# Minibinder variants against PTS fructose transporter subunit IIB

The target is PTS fructose transporter subunit IIB from Bacillota.

Target sequence: MKLVVVTACLAGVAHSKMVAAALKKEAEARGHECFTEMQGGYNMTDRLSKDVCQAADVVIFAHAIAVANADRFNGKPIIKVPIDKAIRNIPALMDKAEEVYAQQQK

Starting binder sequence: SKERNARELKAVIIEVLREDARQASGAQKRALERSAREMANMEDLDVRKFKKIARRLRRARLFEMAEMVQELIDILEGPETDSPMHAQ

This is the structural model for those sequences.
């Protein structure tokens, strides 16, 4: 599965970095490709290209603020979760992403 | 499981502490370096040591880093997370 994770938070730079890194590690441990983007705050990364976003099978928004340029993910299944809940639920969030992916293969 | 989630977060916290230490100075740098070393050297998941580290970070006024370690403690001491996440 190709997974995209977007974290979006104005404060708590460490939480955005923790959630993005933890979801990427969990995805790769399960054999998935995972690309991350951090929006807002000090650890901002460059926006993922539209090609990468449109190649995604599943998208996760782990956010406290609105995700910028969300139109890049039009037509993609998006799992939206508050960033403070994402940090407490890394394996469960990946389970959900796999479930959503499996439903699309039907 | 909460243990697998906690192990992943522990590894990430160690990396963040080390990165922040490279940009810090004085007492805060020493607190970050000591905390990262202690977390890396402990056997698996030791809540008592995590509490000690969080107190050290708070005393150094590293409140965001202390909060990260506190989240790890709360995961280990709290109930298993079983709430499903919803797709859009």
């Amino acid at each position: 599965m190709k997974l995209v994770v977007v974290t979006a938070c104005l404060a708590g730079v460490a939480h955005s970095k923790m959630v993005a890194a933890a979801l990427k590690k969990e995805a790769e441990a399960r054999g998935h490709e995972c690309f991350t983007e951090m929006q807002g705050g000090y650890n901002m990364t460059d926006r993922l290209s539209k090609d990468v976003c449109q190649a995604a099978d599943v998208v996760i928004f782990a956010h406290a603020i609105a995700v910028a340029n969300a139109d890049r993910f039009n037509g993609k299944p998006i799992i939206k979760v508050p960033i403070d809940k994402a940090i407490r639920n890394i394996p469960a969030l990946m389970d959900k992403a796999e479930e959503v992916y499996a439903q699309q293969q039907k | 499981s909460k243990e697998r989630n906690a192990r992943e977060l522990k590894a990430v916290i160690i990396e963040v502490l080390r990165e922040d230490a490279r940009q810090a100075s004085g007492a805060q740098k020493r607190a970050l370096e000591r905390s990262a070393r202690e977390m890396a050297n402990m056997e698996d998941l030791d809540v008592r040591k995590f509490k000690k580290i969080a107190r050290r970070l708070r005393r150094a006024r590293l409140f965001e880093m202390a909060e990260m370690v506190q989240e790890l403690i709360d995961i280990l001491e709290g109930p298993e997370t079983d709430s499903p996440m919803h797709a859009q």

Every structure and outcome described here is a computational prediction, with no experimental confirmation.

## R4I/V12E

Both edits lie in helix 1 of the binder. Arg4 forms a salt bridge with target Glu26, touches Pro91 and sits near the like-charged Arg30, while binder Val12 rests against target Met18, Ala21, Ala22 and Lys25. In mutant R4I/V12E, predicted target binding is diminished, and the starting design stays.

The mutant cannot be placed reliably on the target. A lost salt bridge or a charge in a largely nonpolar patch could be responsible, but the two edits are not separated.

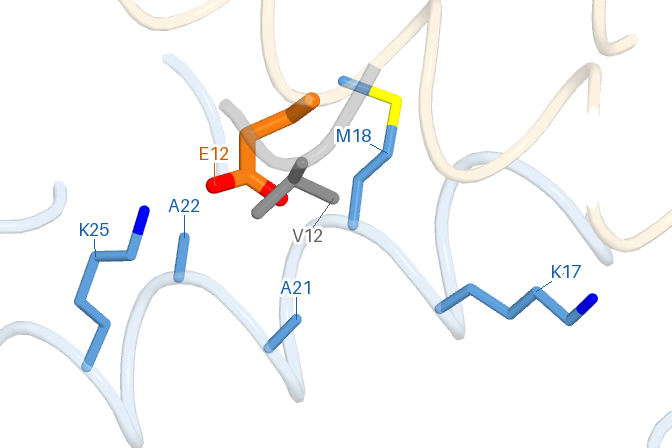
V12E is shown with the old side chain in gray, the new one in orange, and target Lys17, Met18, Ala21, Ala22 and Lys25 in blue. These views use one predicted model apiece and draw its polar contacts as dashes; the discussion ignores those that don't recur across predictions.

## V12L

Binder Val12, which touches target Met18, Ala21, Ala22 and Lys25, now becomes leucine. The modelled grip of the V12L variant loosens, and the edit is dropped.

Its bound position is uncertain. Since leucine is also hydrophobic, the likely problem is shape: there may be little room for a longer side chain against the target helix.

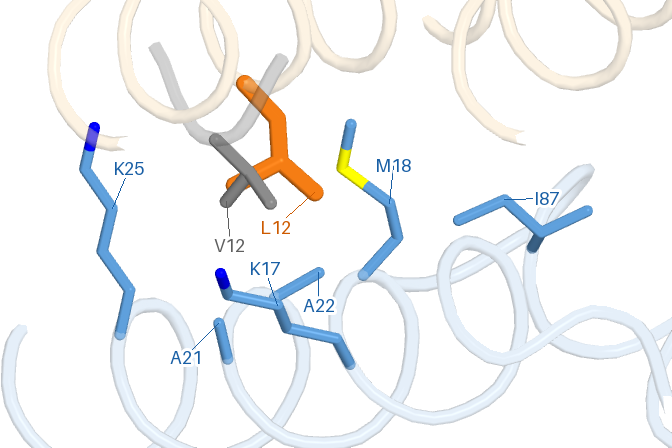
V12L is shown with target Met18, Ala21, Ala22, Lys25 and Ile87.

## M85F

Met85, in the binder's C-terminal loop, lies against target Val81 and Leu93. The M85F variant's predicted affinity increases, making it the best design so far.

Phe85 keeps both contacts and adds target Lys85, Asn89, Ala92 and Lys96. Binder Pro84 also meets target Asn89, although binder Val12 leaves target Met18 and binder Glu19 loses its salt bridge with target Lys17. The ring probably covers this patch more fully than methionine does in this particular design.

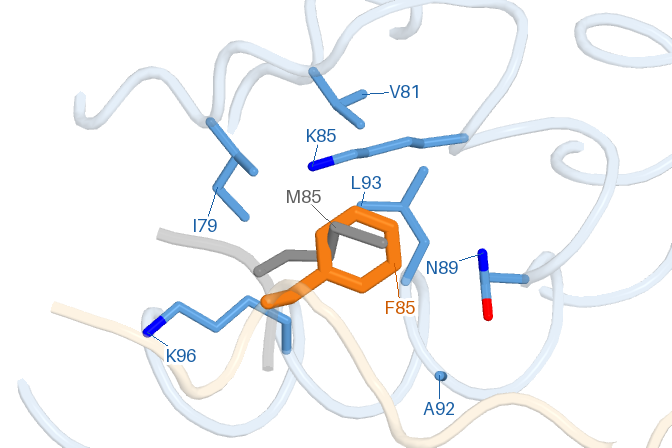
M85F is shown with target Val81, Lys85, Asn89, Ala92, Leu93 and Lys96.

## F85N

Binder Phe85, spread over the target patch around Val81, Ala92 and Leu93, becomes asparagine. F85N is predicted to render the binder far less potent at binding than the best design so far, so Phe85 stays.

No dependable complex emerges. A short polar amide is presumably a poor cover for a surface that calls for a sizeable hydrophobic group.

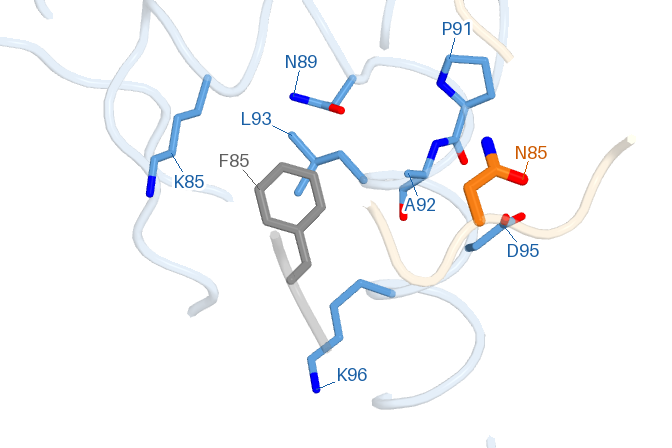
F85N is laid onto the earlier design's pose, near target Lys85, Asn89, Ala92, Leu93 and Lys96.

## N5V/L9Y

In binder helix 1, Asn5 hydrogen-bonds to the backbone of target Ile87 and Ile90 and touches Arg88 and Pro91. Binder Leu9 sits against target Met18 and Ile87. In mutant N5V/L9Y, computed binding is greatly diminished, and neither edit is kept.

The binding mode is unresolved. Valine's side chain cannot form hydrogen bonds, and tyrosine may be too bulky or polar for the leucine's place, so either edit could be the cause.

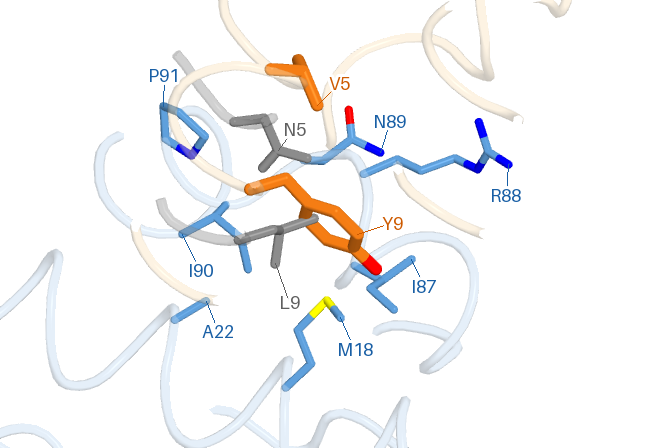
N5V/L9Y is shown with target Met18, Ala22 and Ile87 through Pro91.

## E15F/M68I

Binder Glu15, in helix 1, forms a salt bridge with target Lys25, and binder Met68, in helix 4, contacts target Ala14 and Met18. The predicted grip of the E15F/M68I variant loosens sharply, and the pair is discarded.

The new contacts cannot be read with confidence. Phenylalanine removes a charge pair, and branched isoleucine may fit less well than flexible methionine, but each edit's share is unknown.

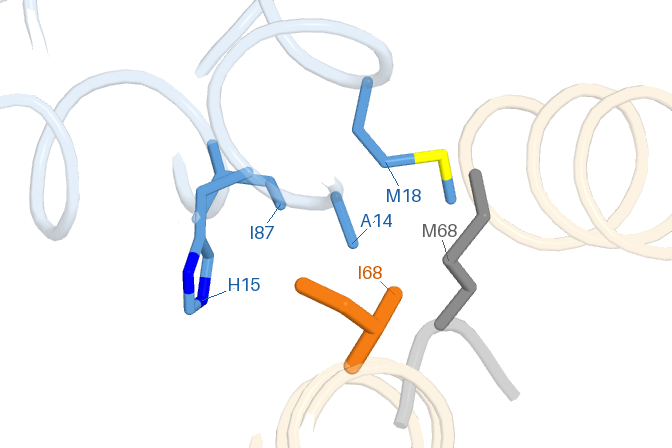
M68I is shown with target Ala14, His15, Met18 and Ile87.

## E15D/T81D

Binder Glu15 pairs with target Lys25, while Thr81 in the binder's loop only grazes target Asn89. The E15D/T81D variant's computed affinity increases, and both edits join Phe85 in the best design so far.

Asp15 keeps the salt bridge, and Asp81 brushes target Lys85 and Asn89. Extra negative charge near a lysine may help, but the contacts change too little to explain the gain or assign it to either edit.

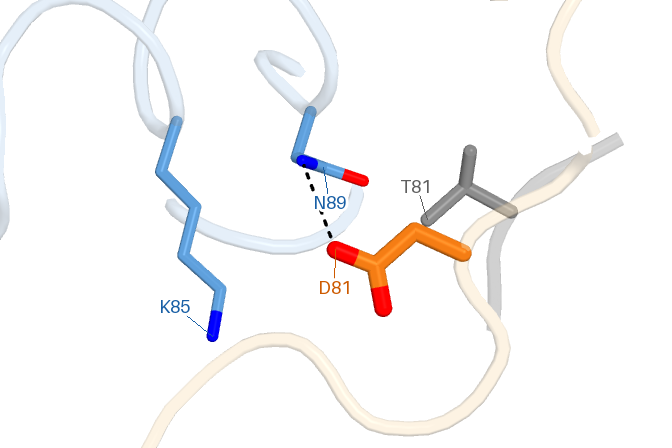
T81D is shown with target Lys85 and Asn89.

## N5T

Binder Asn5 now hydrogen-bonds to the backbone of target Ile87, Arg88 and Ile90, and this mutant replaces it with threonine. N5T is expected to make the binder much less potent at binding, so Asn5 is retained.

The mutant has no well-defined position on the target. Polarity alone appears insufficient here, probably because threonine lacks the reach and hydrogen-bonding geometry of the asparagine amide.

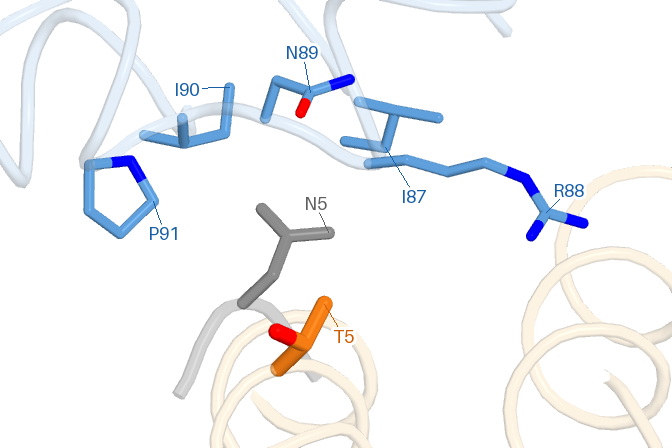
N5T is shown with target Ile87 through Pro91.

## R4K/H86Y

Binder Arg4 touches target Pro91 close to Arg30, and His86 in the binder's loop has no lasting target contact. In mutant R4K/H86Y, predicted binding is roughly preserved, and the best design so far stands.

Lys4 has the same neighbours as the arginine, Tyr86 skims target Ile78, Ile79 and Lys80, and binder Pro84 leaves target Asn89. A charge-conserving swap and a glancing contact plausibly change little.

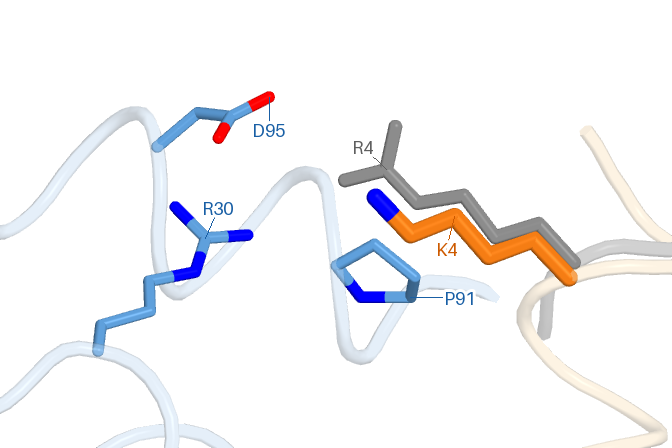
R4K is shown with target Arg30, Pro91 and Asp95.

## N5W/D81T

Binder Asn5, bonded to the backbone of target Ile87, Arg88 and Ile90, becomes tryptophan. Binder Asp81, in light contact with target Lys85 and Asn89, returns to threonine. The modelled grip of this variant loosens greatly, and it is set aside.

No reliable arrangement is predicted. The bulky indole is the likelier cause, given the result for N5T, although the reversion may contribute.

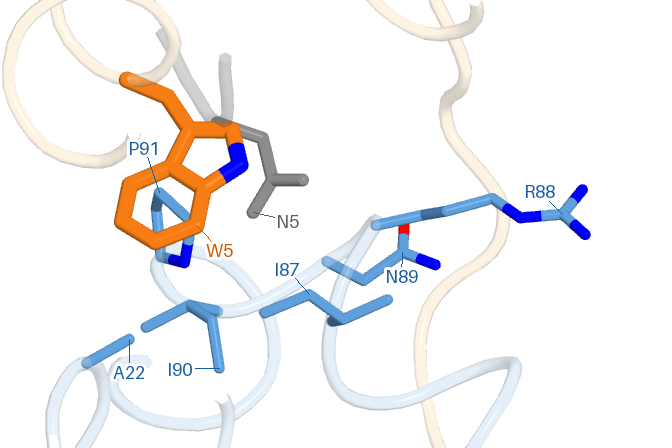
N5W is shown with target Ala22 and Ile87 through Pro91.

## P84A

Pro84, in the binder's loop, touches target Asn89 and hydrogen-bonds through its backbone to target Lys85. The P84A variant's predicted affinity is about maintained, and the edit is not carried forward.

Ala84 makes no persistent contact, but binder Ala87 reaches target Val100 and binder Gln88 pairs backbone to backbone with target Ile78. The loop seems able to trade one set of contacts for another.

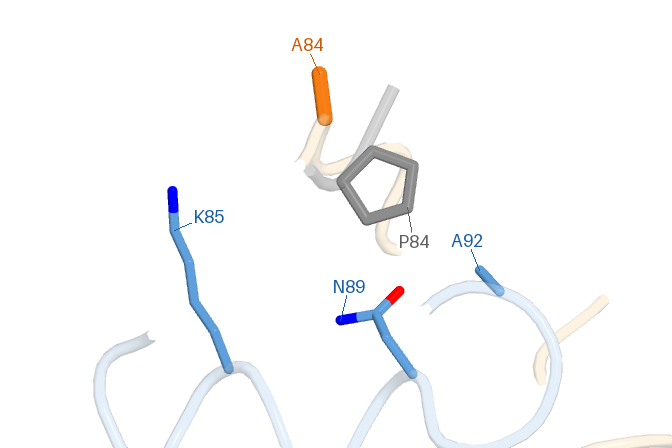
P84A is shown with target Lys85, Asn89 and Ala92.

## R4L

Binder Arg4, against target Pro91 and near the positive Arg30, becomes leucine. R4L is predicted to leave the binder about equally potent at binding, so Arg4 stays.

Leu4 keeps the Pro91 contact without the like-charge pairing. Binder Ser83 gains a hydrogen bond to target Lys85 and binder Gln88 bonds to target Ile78 and Lys80, while binder Pro84 loses target Asn89. Because arginine, lysine and leucine fare alike, charge at position 4 appears unimportant.

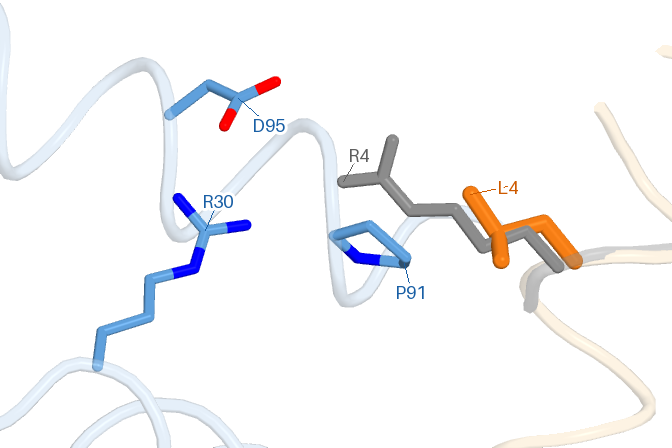
R4L is shown with target Arg30, Pro91 and Asp95.

## N5Q/L9M

This mutant lengthens binder Asn5, which bonds to the backbone of target Ile87, Arg88 and Ile90, and binder Leu9, which contacts target Met18 and Ile87. With N5Q/L9M, computed binding is strongly diminished, and both edits are dropped.

The complex is too uncertain to interpret. Glutamine's extra methylene may put the amide out of register with the target backbone, though an effect of Met9 cannot be excluded.

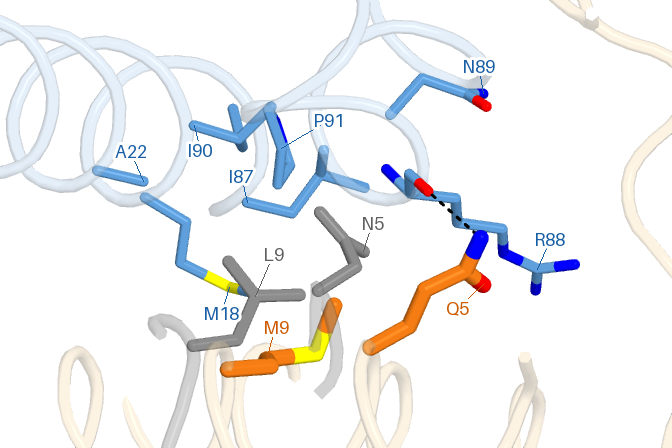
N5Q/L9M is shown with target Met18, Ala22 and Ile87 through Pro91.

## V16F

Val16, in binder helix 1, leans on target Lys17. The predicted grip of the V16F variant tightens greatly, and it becomes the best design so far.

Phe16 retains Lys17 and extends to target Ala21. The ring probably fills space that valine leaves open over the alanine and the lysine's hydrocarbon stem. The gain comes even though binder Glu71 loses its salt bridge with target Arg88.

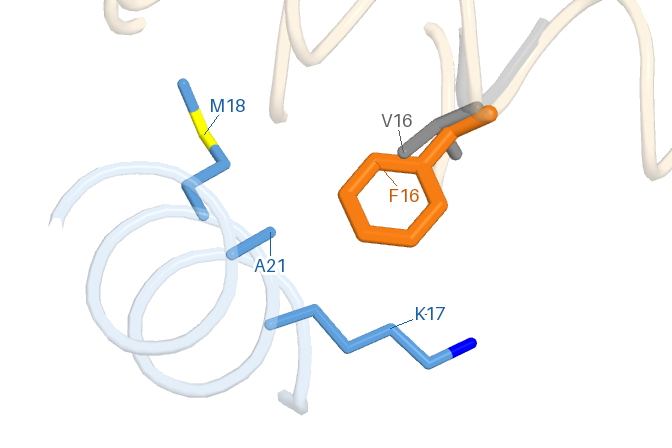
V16F is shown with target Lys17, Met18 and Ala21.

## F85M

Binder Phe85, which contacts target Val81, Lys85, Asn89, Ala92, Leu93 and Lys96, returns to methionine. The F85M variant's modelled affinity is essentially maintained, and the best design so far keeps Phe85.

Met85 now reaches all of those residues except Ala92. Binder Asn5 gains a bond to the target Asn89 backbone, and binder Glu64 no longer rests on target Lys17. Methionine covers more here than in the starting design, which may explain why phenylalanine's advantage depends on the surrounding sequence.

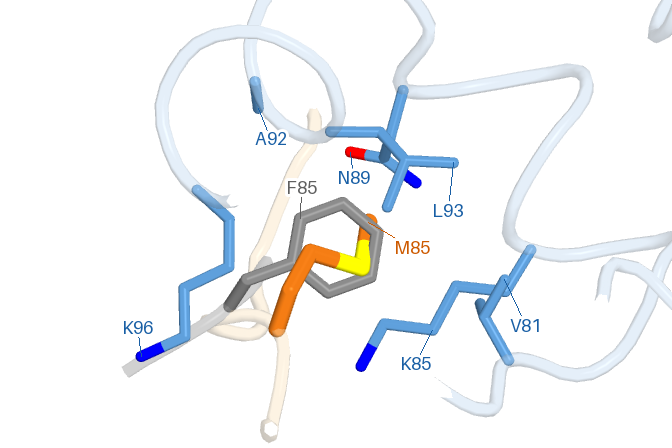
F85M is shown with target Val81, Lys85, Asn89, Ala92, Leu93 and Lys96.

## V12E/H86E

Binder Val12 sits against target Ala21 and Ala22, while binder His86 has no stable partner. In mutant V12E/H86E, predicted binding is greatly diminished, and neither edit is kept.

Glu12 still meets both alanines and forms a salt bridge with target Lys25, while Glu86 only grazes target Ile78 through Lys80 and Lys96. The salt bridge probably fails to repay the cost of pressing a carboxylate against nonpolar surface. This agrees with R4I/V12E, though neither mutant isolates V12E.

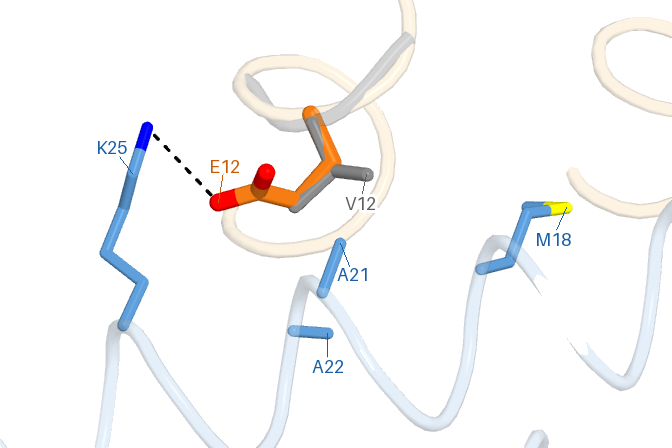
V12E is shown with target Met18, Ala21, Ala22 and Lys25.

## E8I/E71A

Glu8, in binder helix 1, touches target Pro91 and lies near the like-charged Glu26. Glu71, in binder helix 4, hydrogen-bonds to target His15 and contacts Met18 and Ile87. The computed grip of the E8I/E71A variant tightens, and both edits are carried forward.

Ile8 nestles among target Ala22, Glu26, Ile90 and Pro91, while Ala71 keeps only Met18. Binder Ala11 now touches target Lys25, and binder Ser83 and Gln88 gain hydrogen bonds to target Lys85 and Ile78, respectively. Replacing charge repulsion with hydrophobic contact is a plausible reason, but neither edit is tested alone.

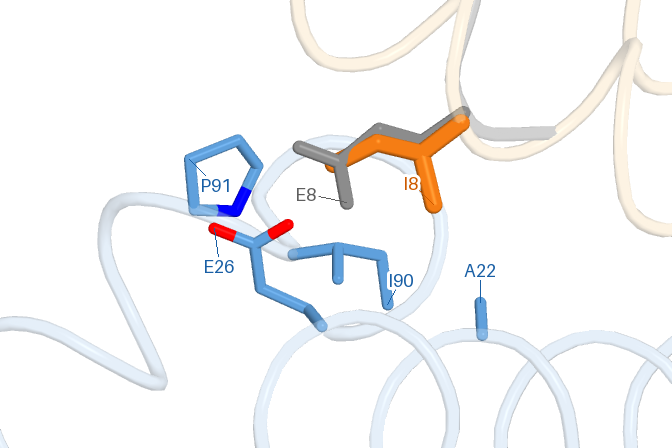
E8I is shown with target Ala22, Glu26, Ile90 and Pro91.

## E8I/E15D/V16F/E71A/T81D/M85F

The overall best design carries these edits. It is predicted to bind far better than the starting design, with a confidently modelled interface.

Final binder sequence: SKERNARILKAVIIDFLREDARQASGAQKRALERSAREMANMEDLDVRKFKKIARRLRRARLFEMAEMVQALIDILEGPEDDSPFHAQ

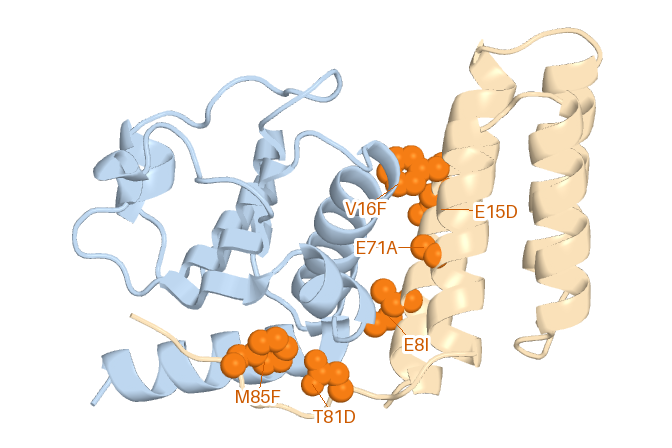
The whole complex is shown with the target in pale blue, the binder in pale orange and the side chains that differ from the start as orange spheres.

## What this target wants from a binder

The predictions favor an interface led by binder helix 1. Position 5 calls for asparagine, which bonds to the backbone of target Ile87, Arg88 and Ile90. Nonpolar residues follow along the helix: Ile8 near target Ile90 and Pro91, Leu9 and Ile13 on target Met18, a compact Val12 on target Ala21 and Ala22, and an aromatic Phe16 over target Lys17 and Ala21. An acidic residue at position 15 pairs with target Lys25.

Binder helix 4 adds Met68 against target Ala14 and Met18, Glu64 against target Lys17, and Ile75 against target Ile87 and Arg88, though none of these is varied alone. In the binder's loop, the predictions favor a large hydrophobic residue at position 85, phenylalanine or in some settings methionine, over target Val81 and Leu93. Binder positions 4, 84 and 86 appear more permissive.

The predictions argue against replacing binder Asn5, even with another polar residue, against a longer or acidic side chain at position 12, and against a small polar residue at position 85. Changes at Leu9 or Met68 and loss of the acid at position 15 also deserve caution, although that evidence comes only from paired edits.